# Nanobody substitutions against an archaeal HNH endonuclease

Target, an HNH endonuclease from Archaea: MSISLKQLEKAIKKSYCRESCHYKFLWDDKSLPDSAGHCRVVSLIVNDYFGGDILYSNVKGNPKWDHYWNRLDNGKEVDFTMDQFPKNVKFVKFKIISRKDVLSSKRTQKGYRILKKRLFKIL

Starting nanobody, numbered sequentially along the chain: QVQLQESGGGLVQAGGSLRLSCAASGSDVSKNDVTWYRQAPGKQREWVATMVDGEPLGYASSVEGRFTLSRDNAKNTVYLQMNSLKPEDTAVYYCNLDVDGDEYWGQGTQVTVSS

Predicted complex (target, then binder):
């Protein structure tokens, strides 16, 4: 598939739904953007199209608040779900995490399958 | 065979308190997501509060400071303590359990707050 990062981002934004959200209450919280709860599945999809590393961290001082994003082979970081966080958010030092580890939970597998199916219909 | 049963609803005057219970069978409340929702007549279902892996994670702004989540793991039950109740809290309250992305719902319990 030969699409740009901007094209992929636009298509992903049209694909979000409650069922692809990692924690359903994040979707149901009207104060949050649709990207909230989607960082795991979005990181997998960016990796599908562009390869590279998946990066993992959590919010400094709040280890239950995880974040996943991407670093492409050219070193560019890609984070389509950053808008879920306040502007002054800080993260602990990131780690590289494998696709297998991101997909280790059934919740993530289900959300990934759902978002991929919806994305395919748009692209 | 996951099943949820809400209880503890009723009629109460404004300023009063109620404690709702969500008893689960077929899955552990302490290892999954338990969420309270409410729905008033003619309105969309509204998120109230969520417990993740046995710990309160968040509350809707309309209830924060008045409602408190707790649990009794021996009874496999989550509680919603509702204090300082207002007429706008009147709704059917539903318990939701999310097990690995699969949601289960109770039948709901009516809460009516009179002025």
């Amino acid at each position: 598939m030969s699409i740009s990062l901007k094209q992929l981002e636009k298509a992903i934004k049209k694909s979000y739904c409650r069922e692809s959200c990692h924690y359903k209450f994040l979707w149901d919280d009207k104060s949050l953007p649709d990207s909230a709860g989607h960082c795991r599945v979005v990181s997998l999809i960016v990796n599908d199209y562009f390869g590279g590393d998946i990066l993992y961290s959590n919010v400094k001082g709040n280890p239950k608040w995880d974040h996943y994003w991407n670093r492409l082979d050219n070193g560019k970081e890609v984070d389509f779900t950053m808008d879920q966080f306040p502007k002054n958010v800080k993260f602990v030092k990131f780690k590289i995490i494998s696709r297998k580890d991101v997909l280790s939970s059934k919740r993530t597998q289900k959300g990934y399958r759902i978002l991929k199916k919806r994305l395919f219909k748009i692209l | 065979q996951v099943q949820l049963q809400e209880s503890g609803g009723g009629l109460v005057q404004a300023g009063g308190s109620l404690r709702l219970s969500c008893a689960a069978s077929g899955s552990d409340v302490s290892k999954n997501d338990v969420t309270w929702y409410r729905q008033a007549p003619g309105k969309q279902r509204e998120w109230v509060a969520t417990m993740v892996d046995g710990e309160p994670l968040g509350y809707a702004s309309s209830v924060e400071g008045r409602f408190t989540l707790s649990r009794d793991n021996a009874k496999n039950t989550v509680y919603l303590q509702m204090n300082s109740l207002k007429p706008e809290d009147t709704a059917v309250y539903y318990c939701n359990l999310d097990v690995d992305g699969d949601e289960y719902w109770g039948q709901g319990t009516q809460v009516t707050v009179s002025s």

All the structures and effects described here were computed by a model, and none was measured.

## The CDRs facing F25 and R107

Round 1 combined D33W, T50V and E103Y, and the design ranked far lower than the start. The model could no longer place the nanobody with confidence. Originally, D33 in CDR1 lay against the target's Y23 and formed a salt bridge with R107, T50 in CDR2 rested on target F25, and E103 in CDR3 paired with target R18. Removing both acids plausibly hurt against these basic partners, but the three effects could not be separated.

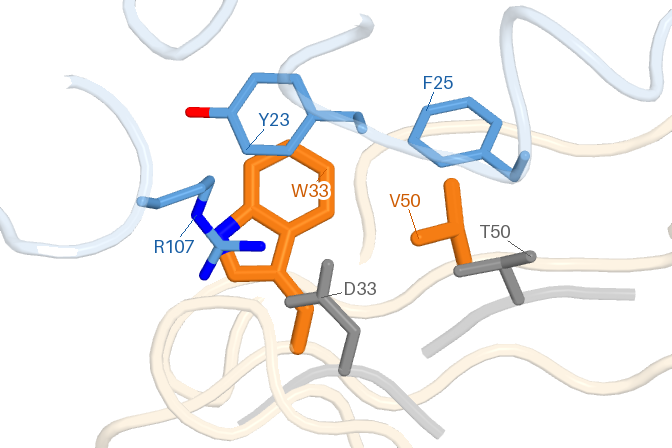
D33W and T50V near target Y23, F25 and R107, with old side chains in gray, new ones in orange and target residues in blue. Here and below, any dashes link polar atoms that lie close in one sampled model; only those that persist from model to model count as bonds in the text.

In round 2, L57F in CDR2 made the modelled interaction stronger. Leucine had reached only the target's F25, whereas phenylalanine also met W65, and the binder's V52 gained contact with F25. A broad, flat ring probably suited this aromatic patch better than a branched side chain. The design became the baseline, against which the next substitution was judged.

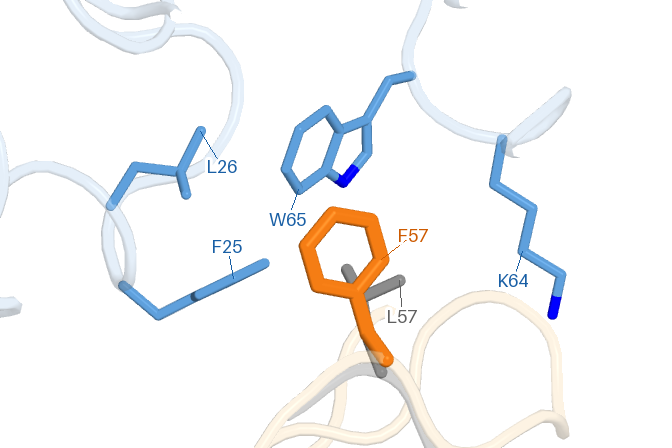
L57F with target F25, L26, K64 and W65.

Round 3 tried D100R in CDR3, with a negative predicted effect. The aspartate had lain against the target's K106, with its backbone hydrogen-bonded to target K110. Arginine lost that bond and brought a positive charge up to K106, so repulsion was a likely cause. D100 stayed.

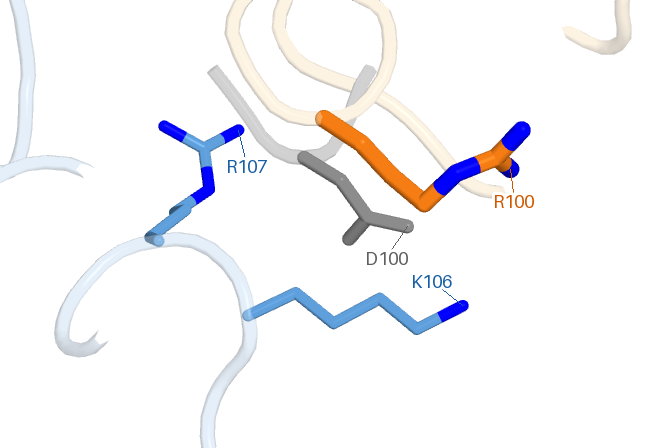
D100R beside target K106 and R107.

Round 4 brought G58F, D98Q and G101V together, and the result was a better predicted binder. In CDR2, F58 reached the target's F25, L26 and W65, where glycine had made no consistent contact. In CDR3, Q98 gave up the aspartate's salt bridges to target K24 and R107, but stayed against both and hydrogen-bonded to the backbone of H22 and K24. V101 exchanged glycine's backbone hydrogen bond to target K24 for contact with K106 and K110.

Nearby, the binder's E55 met target K64 and the backbone of D100 bonded to target R107, while the binder's D102 lost its salt bridge to K110. Closer packing and new hydrogen bonds may have outweighed the lost ion pairs, although this round could not apportion the credit. All three substitutions entered the baseline.

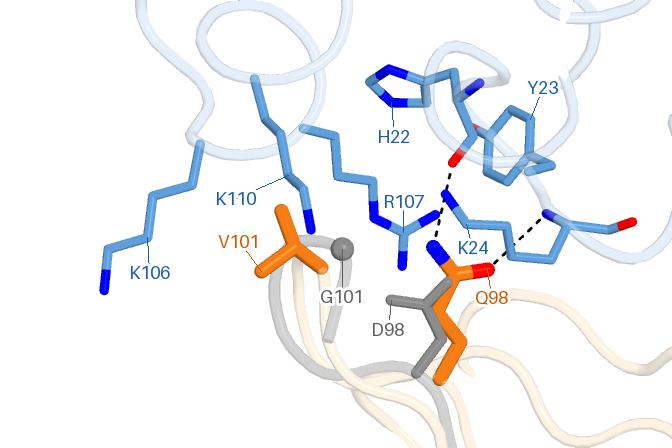
D98Q and G101V among target H22, Y23, K24, K106, R107 and K110.

## The margins of F25 and the basic helix

With T35S in round 5, the nanobody was more likely to bind, by the model. This CDR1 position only grazed the target's F25, whether as threonine or serine, so the contacts did not explain the gain. S35 was carried forward.

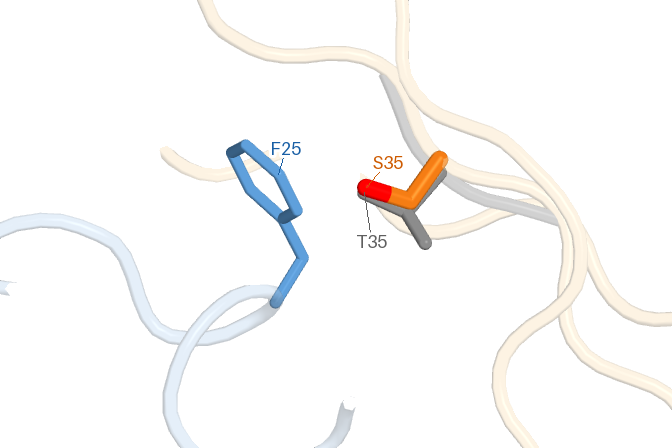
T35S next to target F25.

Round 6 applied D33Q, T50R and F58Y, and the modelled interaction became much weaker. Q33 touched the target's Y23 and F25 but lacked the salt bridge to R107. R50 stayed on F25 and found a salt bridge with target D29, while Y58 lost its hold on the target. The binder's W47 and F57 also came away from F25. The new ion pair seemed poor compensation for disturbed aromatic packing, and the baseline stood.

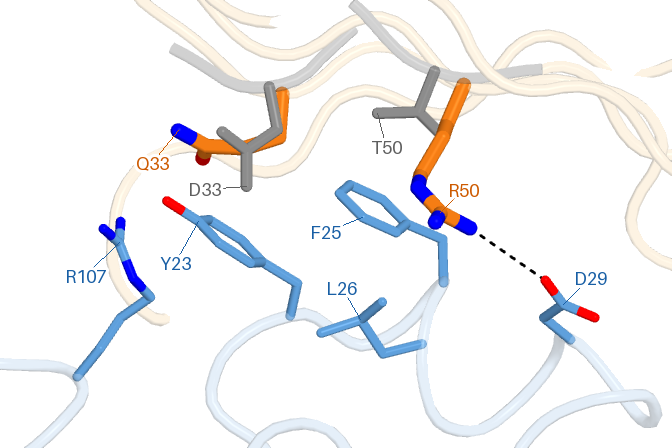
D33Q and T50R with target Y23, F25, L26, D29 and R107.

D53S, E55Q and V101L, in round 7, gave a far poorer predicted binder. In CDR2, S53 lost the aspartate's marginal contact with the target's K64, although Q55 still lay against that lysine. L101 kept target K110 but shifted from K106 to R107. The binder's G54 gained a backbone hydrogen bond to K64, yet V52 and F57 lost touch with it, and F57 also left F25. Either neutralizing the acids near K64 or enlarging position 101 could have been responsible. None was kept.

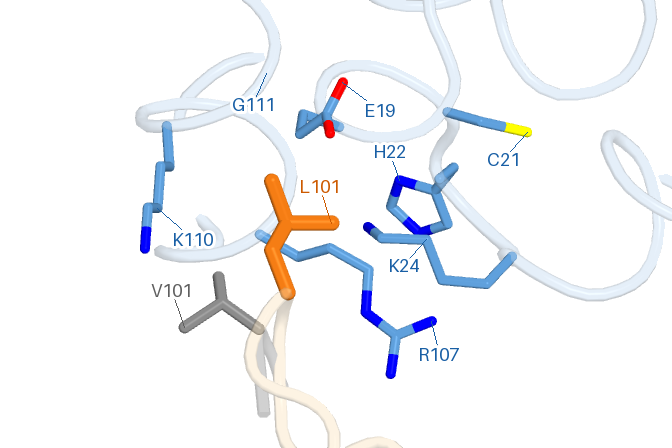
V101L with surrounding target residues, including H22, K24, R107 and K110.

Round 8 made S35T, F58L and E103G, and the predicted effect was strongly negative. T35 skimmed the target's F25 as serine had, and L58 kept F25 while also reaching W65. G103, however, lost the glutamate's salt bridge to target R18 and its contact with K24. The binder's Q98 also lost its hydrogen bonds to the target backbone. A loosened CDR3 was one plausible cause, but the round also undid the favorable T35S. The baseline was unchanged.

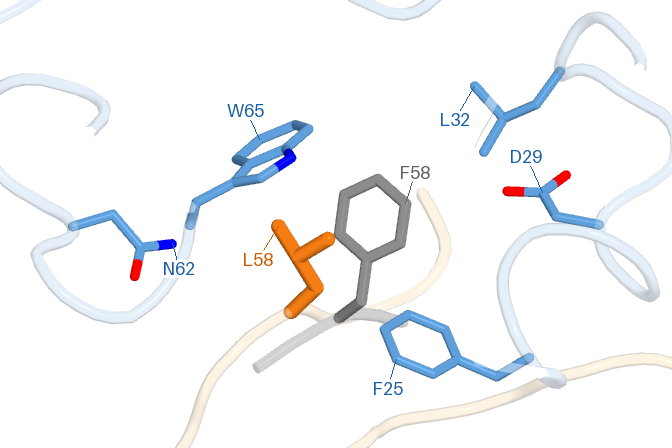
F58L with target F25, D29, L32, N62 and W65.

In round 9, D100Y alone left the nanobody much less likely to bind, by the model. Tyrosine still lay against the target's K106, but the backbone hydrogen bond to target R107 disappeared. As with arginine earlier, a bulky residue had displaced a small acid, suggesting that this basic helix favored the aspartate's charge, its compactness, or both. D100 was retained.

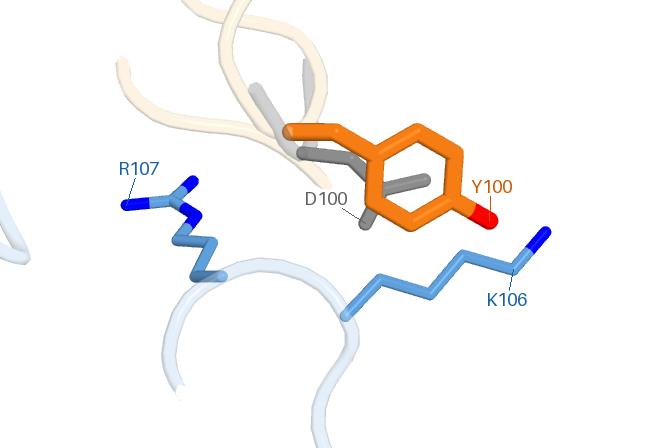
D100Y beside target K106 and R107.

The design ranked lower with S35V in round 10. Valine made fuller contact with the target's F25 than serine had, but the binder's V52 lost its own contact with that ring. Threonine and valine are both branched at the beta carbon and both fared worse than serine, so extra bulk here may have interfered with how F25 sat against CDR2. Serine remained.

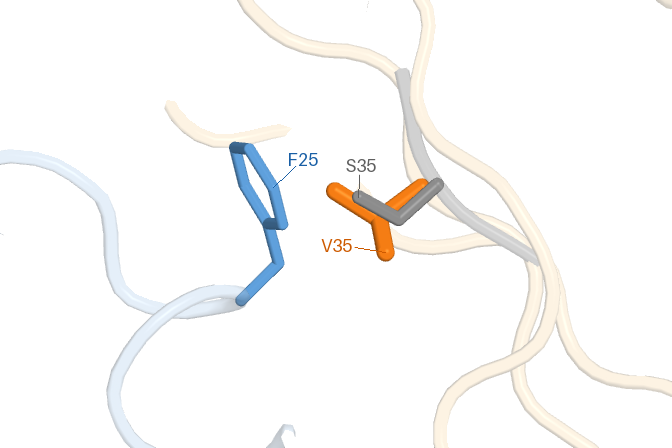
S35V next to target F25.

Round 11 combined F58Q, D100Y and V101L, producing a much poorer predicted binder. No reliable arrangement of the complex emerged, so the new contacts could not be read. In the baseline, F58 lay on the target's F25, while D100 and V101 engaged the helix bearing K106, R107 and K110. D100Y had already been very costly alone, which left the share of the other two uncertain. All three were discarded.

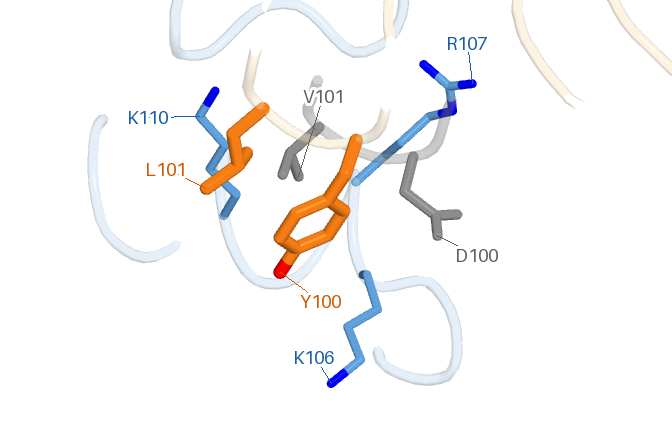
D100Y and V101L with target K106, R107 and K110.

## CDR2 against F25, K64 and W65

T50K, in round 12, weakened the modelled interaction sharply. Threonine had rested on the target's F25, and with lysine the model found no dependable placement for the nanobody. A long, charged side chain was probably hard to accommodate beside that ring, and it was not adopted.

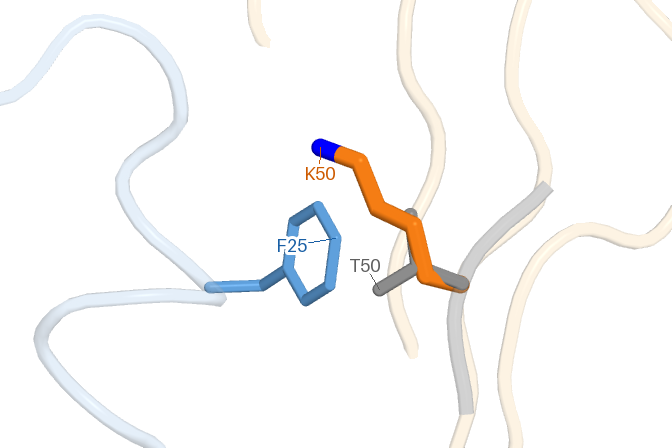
T50K beside target F25.

Round 13 tried T50I, and this design also ranked far below the baseline. Isoleucine kept contact with the target's F25, but the binder's W47 lost target D28, and V52 lost both F25 and K64. Charge alone therefore could not account for the sensitivity of position 50. Every replacement tried was either larger than threonine or lacked its hydroxyl, which suggested a need for a small polar residue. T50 stayed.

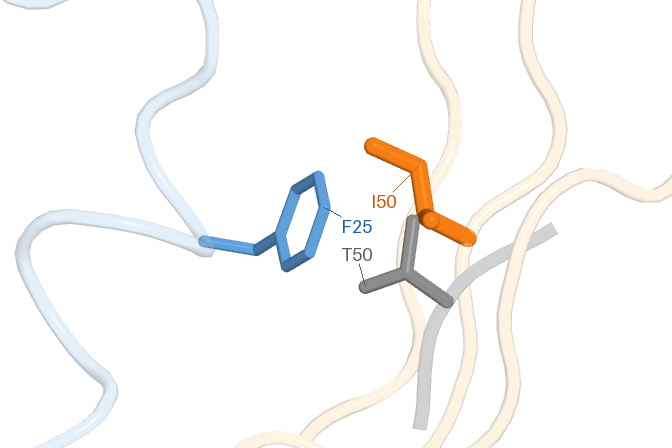
T50I beside target F25.

For F57D in round 14, the predicted effect was negative. Phenylalanine by now spanned the target's F25, K64 and W65, whereas aspartate made no lasting contact, even with a lysine nearby. The binder's V52 lost K64 too. The site appeared to reward nonpolar surface more than complementary charge, and F57 was kept.

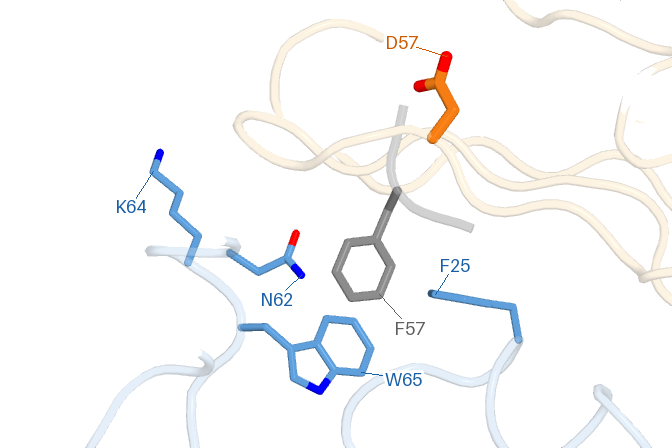
F57D with target F25, N62, K64 and W65.

## The flanks at K110, R18 and W65

Round 15 reverted one earlier substitution with V101G, and the modelled interaction became weaker. Glycine made a backbone hydrogen bond to the target's K110, and the binder's D102 recovered its salt bridge to that lysine. Against this, the valine's packing with K106 and K110 was lost, as were the bond from D100 to target R107 and the contact of V52 with target F25. This isolated a benefit of valine, perhaps from covering the lysines' hydrocarbon stems and restraining the loop. V101 remained in the baseline.

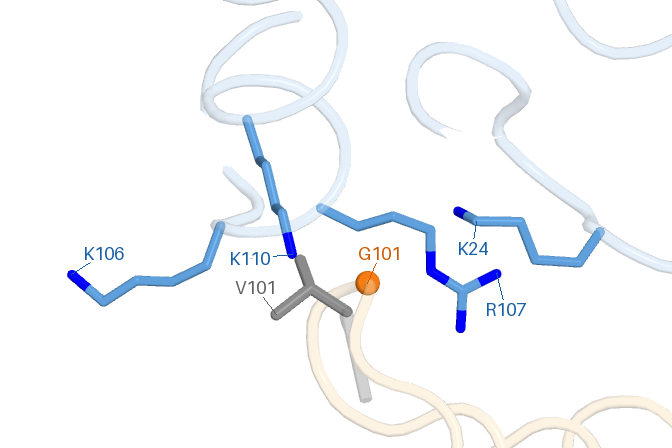
V101G with target K24, K106, R107 and K110.

E103Y on its own, in round 16, made the nanobody less likely to bind, by the model. Tyrosine lay against the target's K24 and hydrogen-bonded to it, but could not replace the salt bridge to R18. The binder's D53 gained a salt bridge to target K64, while V52 lost that lysine. As in the round containing E103G, Q98 lost its bonds to the backbone of target H22 and K24. The glutamate, which was kept, may thus have helped hold CDR3 in position.

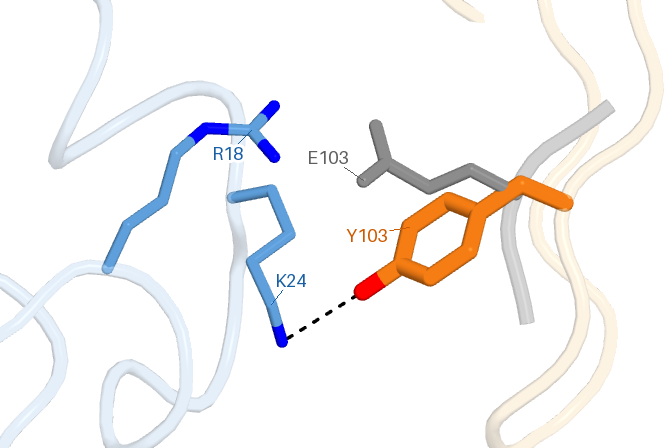
E103Y with target R18 and K24.

In round 17, F57S gave a poorer predicted binder. Like aspartate, serine failed to maintain the contacts with the target's F25, K64 and W65, and the binder's V52 again lost K64. Since a neutral residue had the same effect as an acid, the missing ring was the likelier explanation for both results. F57 stayed.

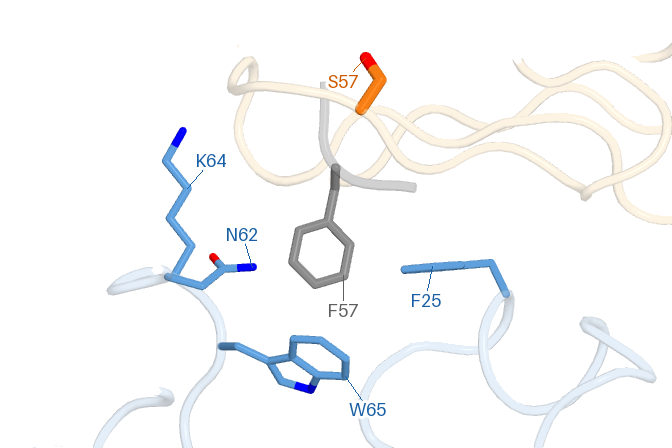
F57S with target F25, N62, K64 and W65.

## The whole interface

The best design was the baseline set in round 5, carrying T35S, L57F, G58F, D98Q and G101V. It ranked far higher than the start, and its interface was predicted with confidence.

Final sequence: QVQLQESGGGLVQAGGSLRLSCAASGSDVSKNDVSWYRQAPGKQREWVATMVDGEPFFYASSVEGRFTLSRDNAKNTVYLQMNSLKPEDTAVYYCNLQVDVDEYWGQGTQVTVSS

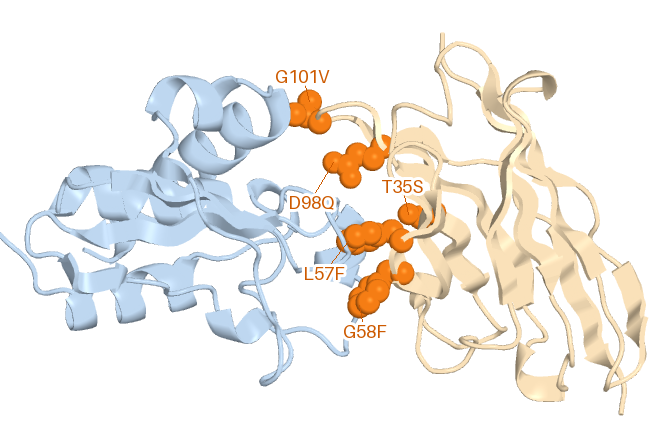
The final complex, with the target in pale blue, the binder in pale orange and the side chains that differ from the start as orange spheres.

On the aromatic side of the site, the predictions favored enclosing the target's F25 with the binder's W47, T50, V52, F57 and F58. The clearest preference was for an aromatic ring at 57, which also reached target K64 and W65. Positions 35 and 50 did best with small hydroxyl-bearing side chains, serine and threonine respectively. Framework Y37 and Q44 added hydrogen bonds to target D28 and K30, but were never varied.

Along the basic side, the predictions favored aspartate at binder position 100 beside target K106, glutamate at 103 paired with R18, and a compact hydrophobic valine at 101 against K106 and K110. The binder's D33 paired with R107, Q98 bonded to the target backbone, and E55 lay against K64. These three residues, like F58, were changed only in combination, so their individual value was less certain.

The predictions argued against larger side chains at 35 and 50, small polar ones at 57, bulky or positive ones at 100, and removing the acid at 103. A new salt bridge or a closer local contact was not enough when the neighbouring packing and hydrogen bonds gave way.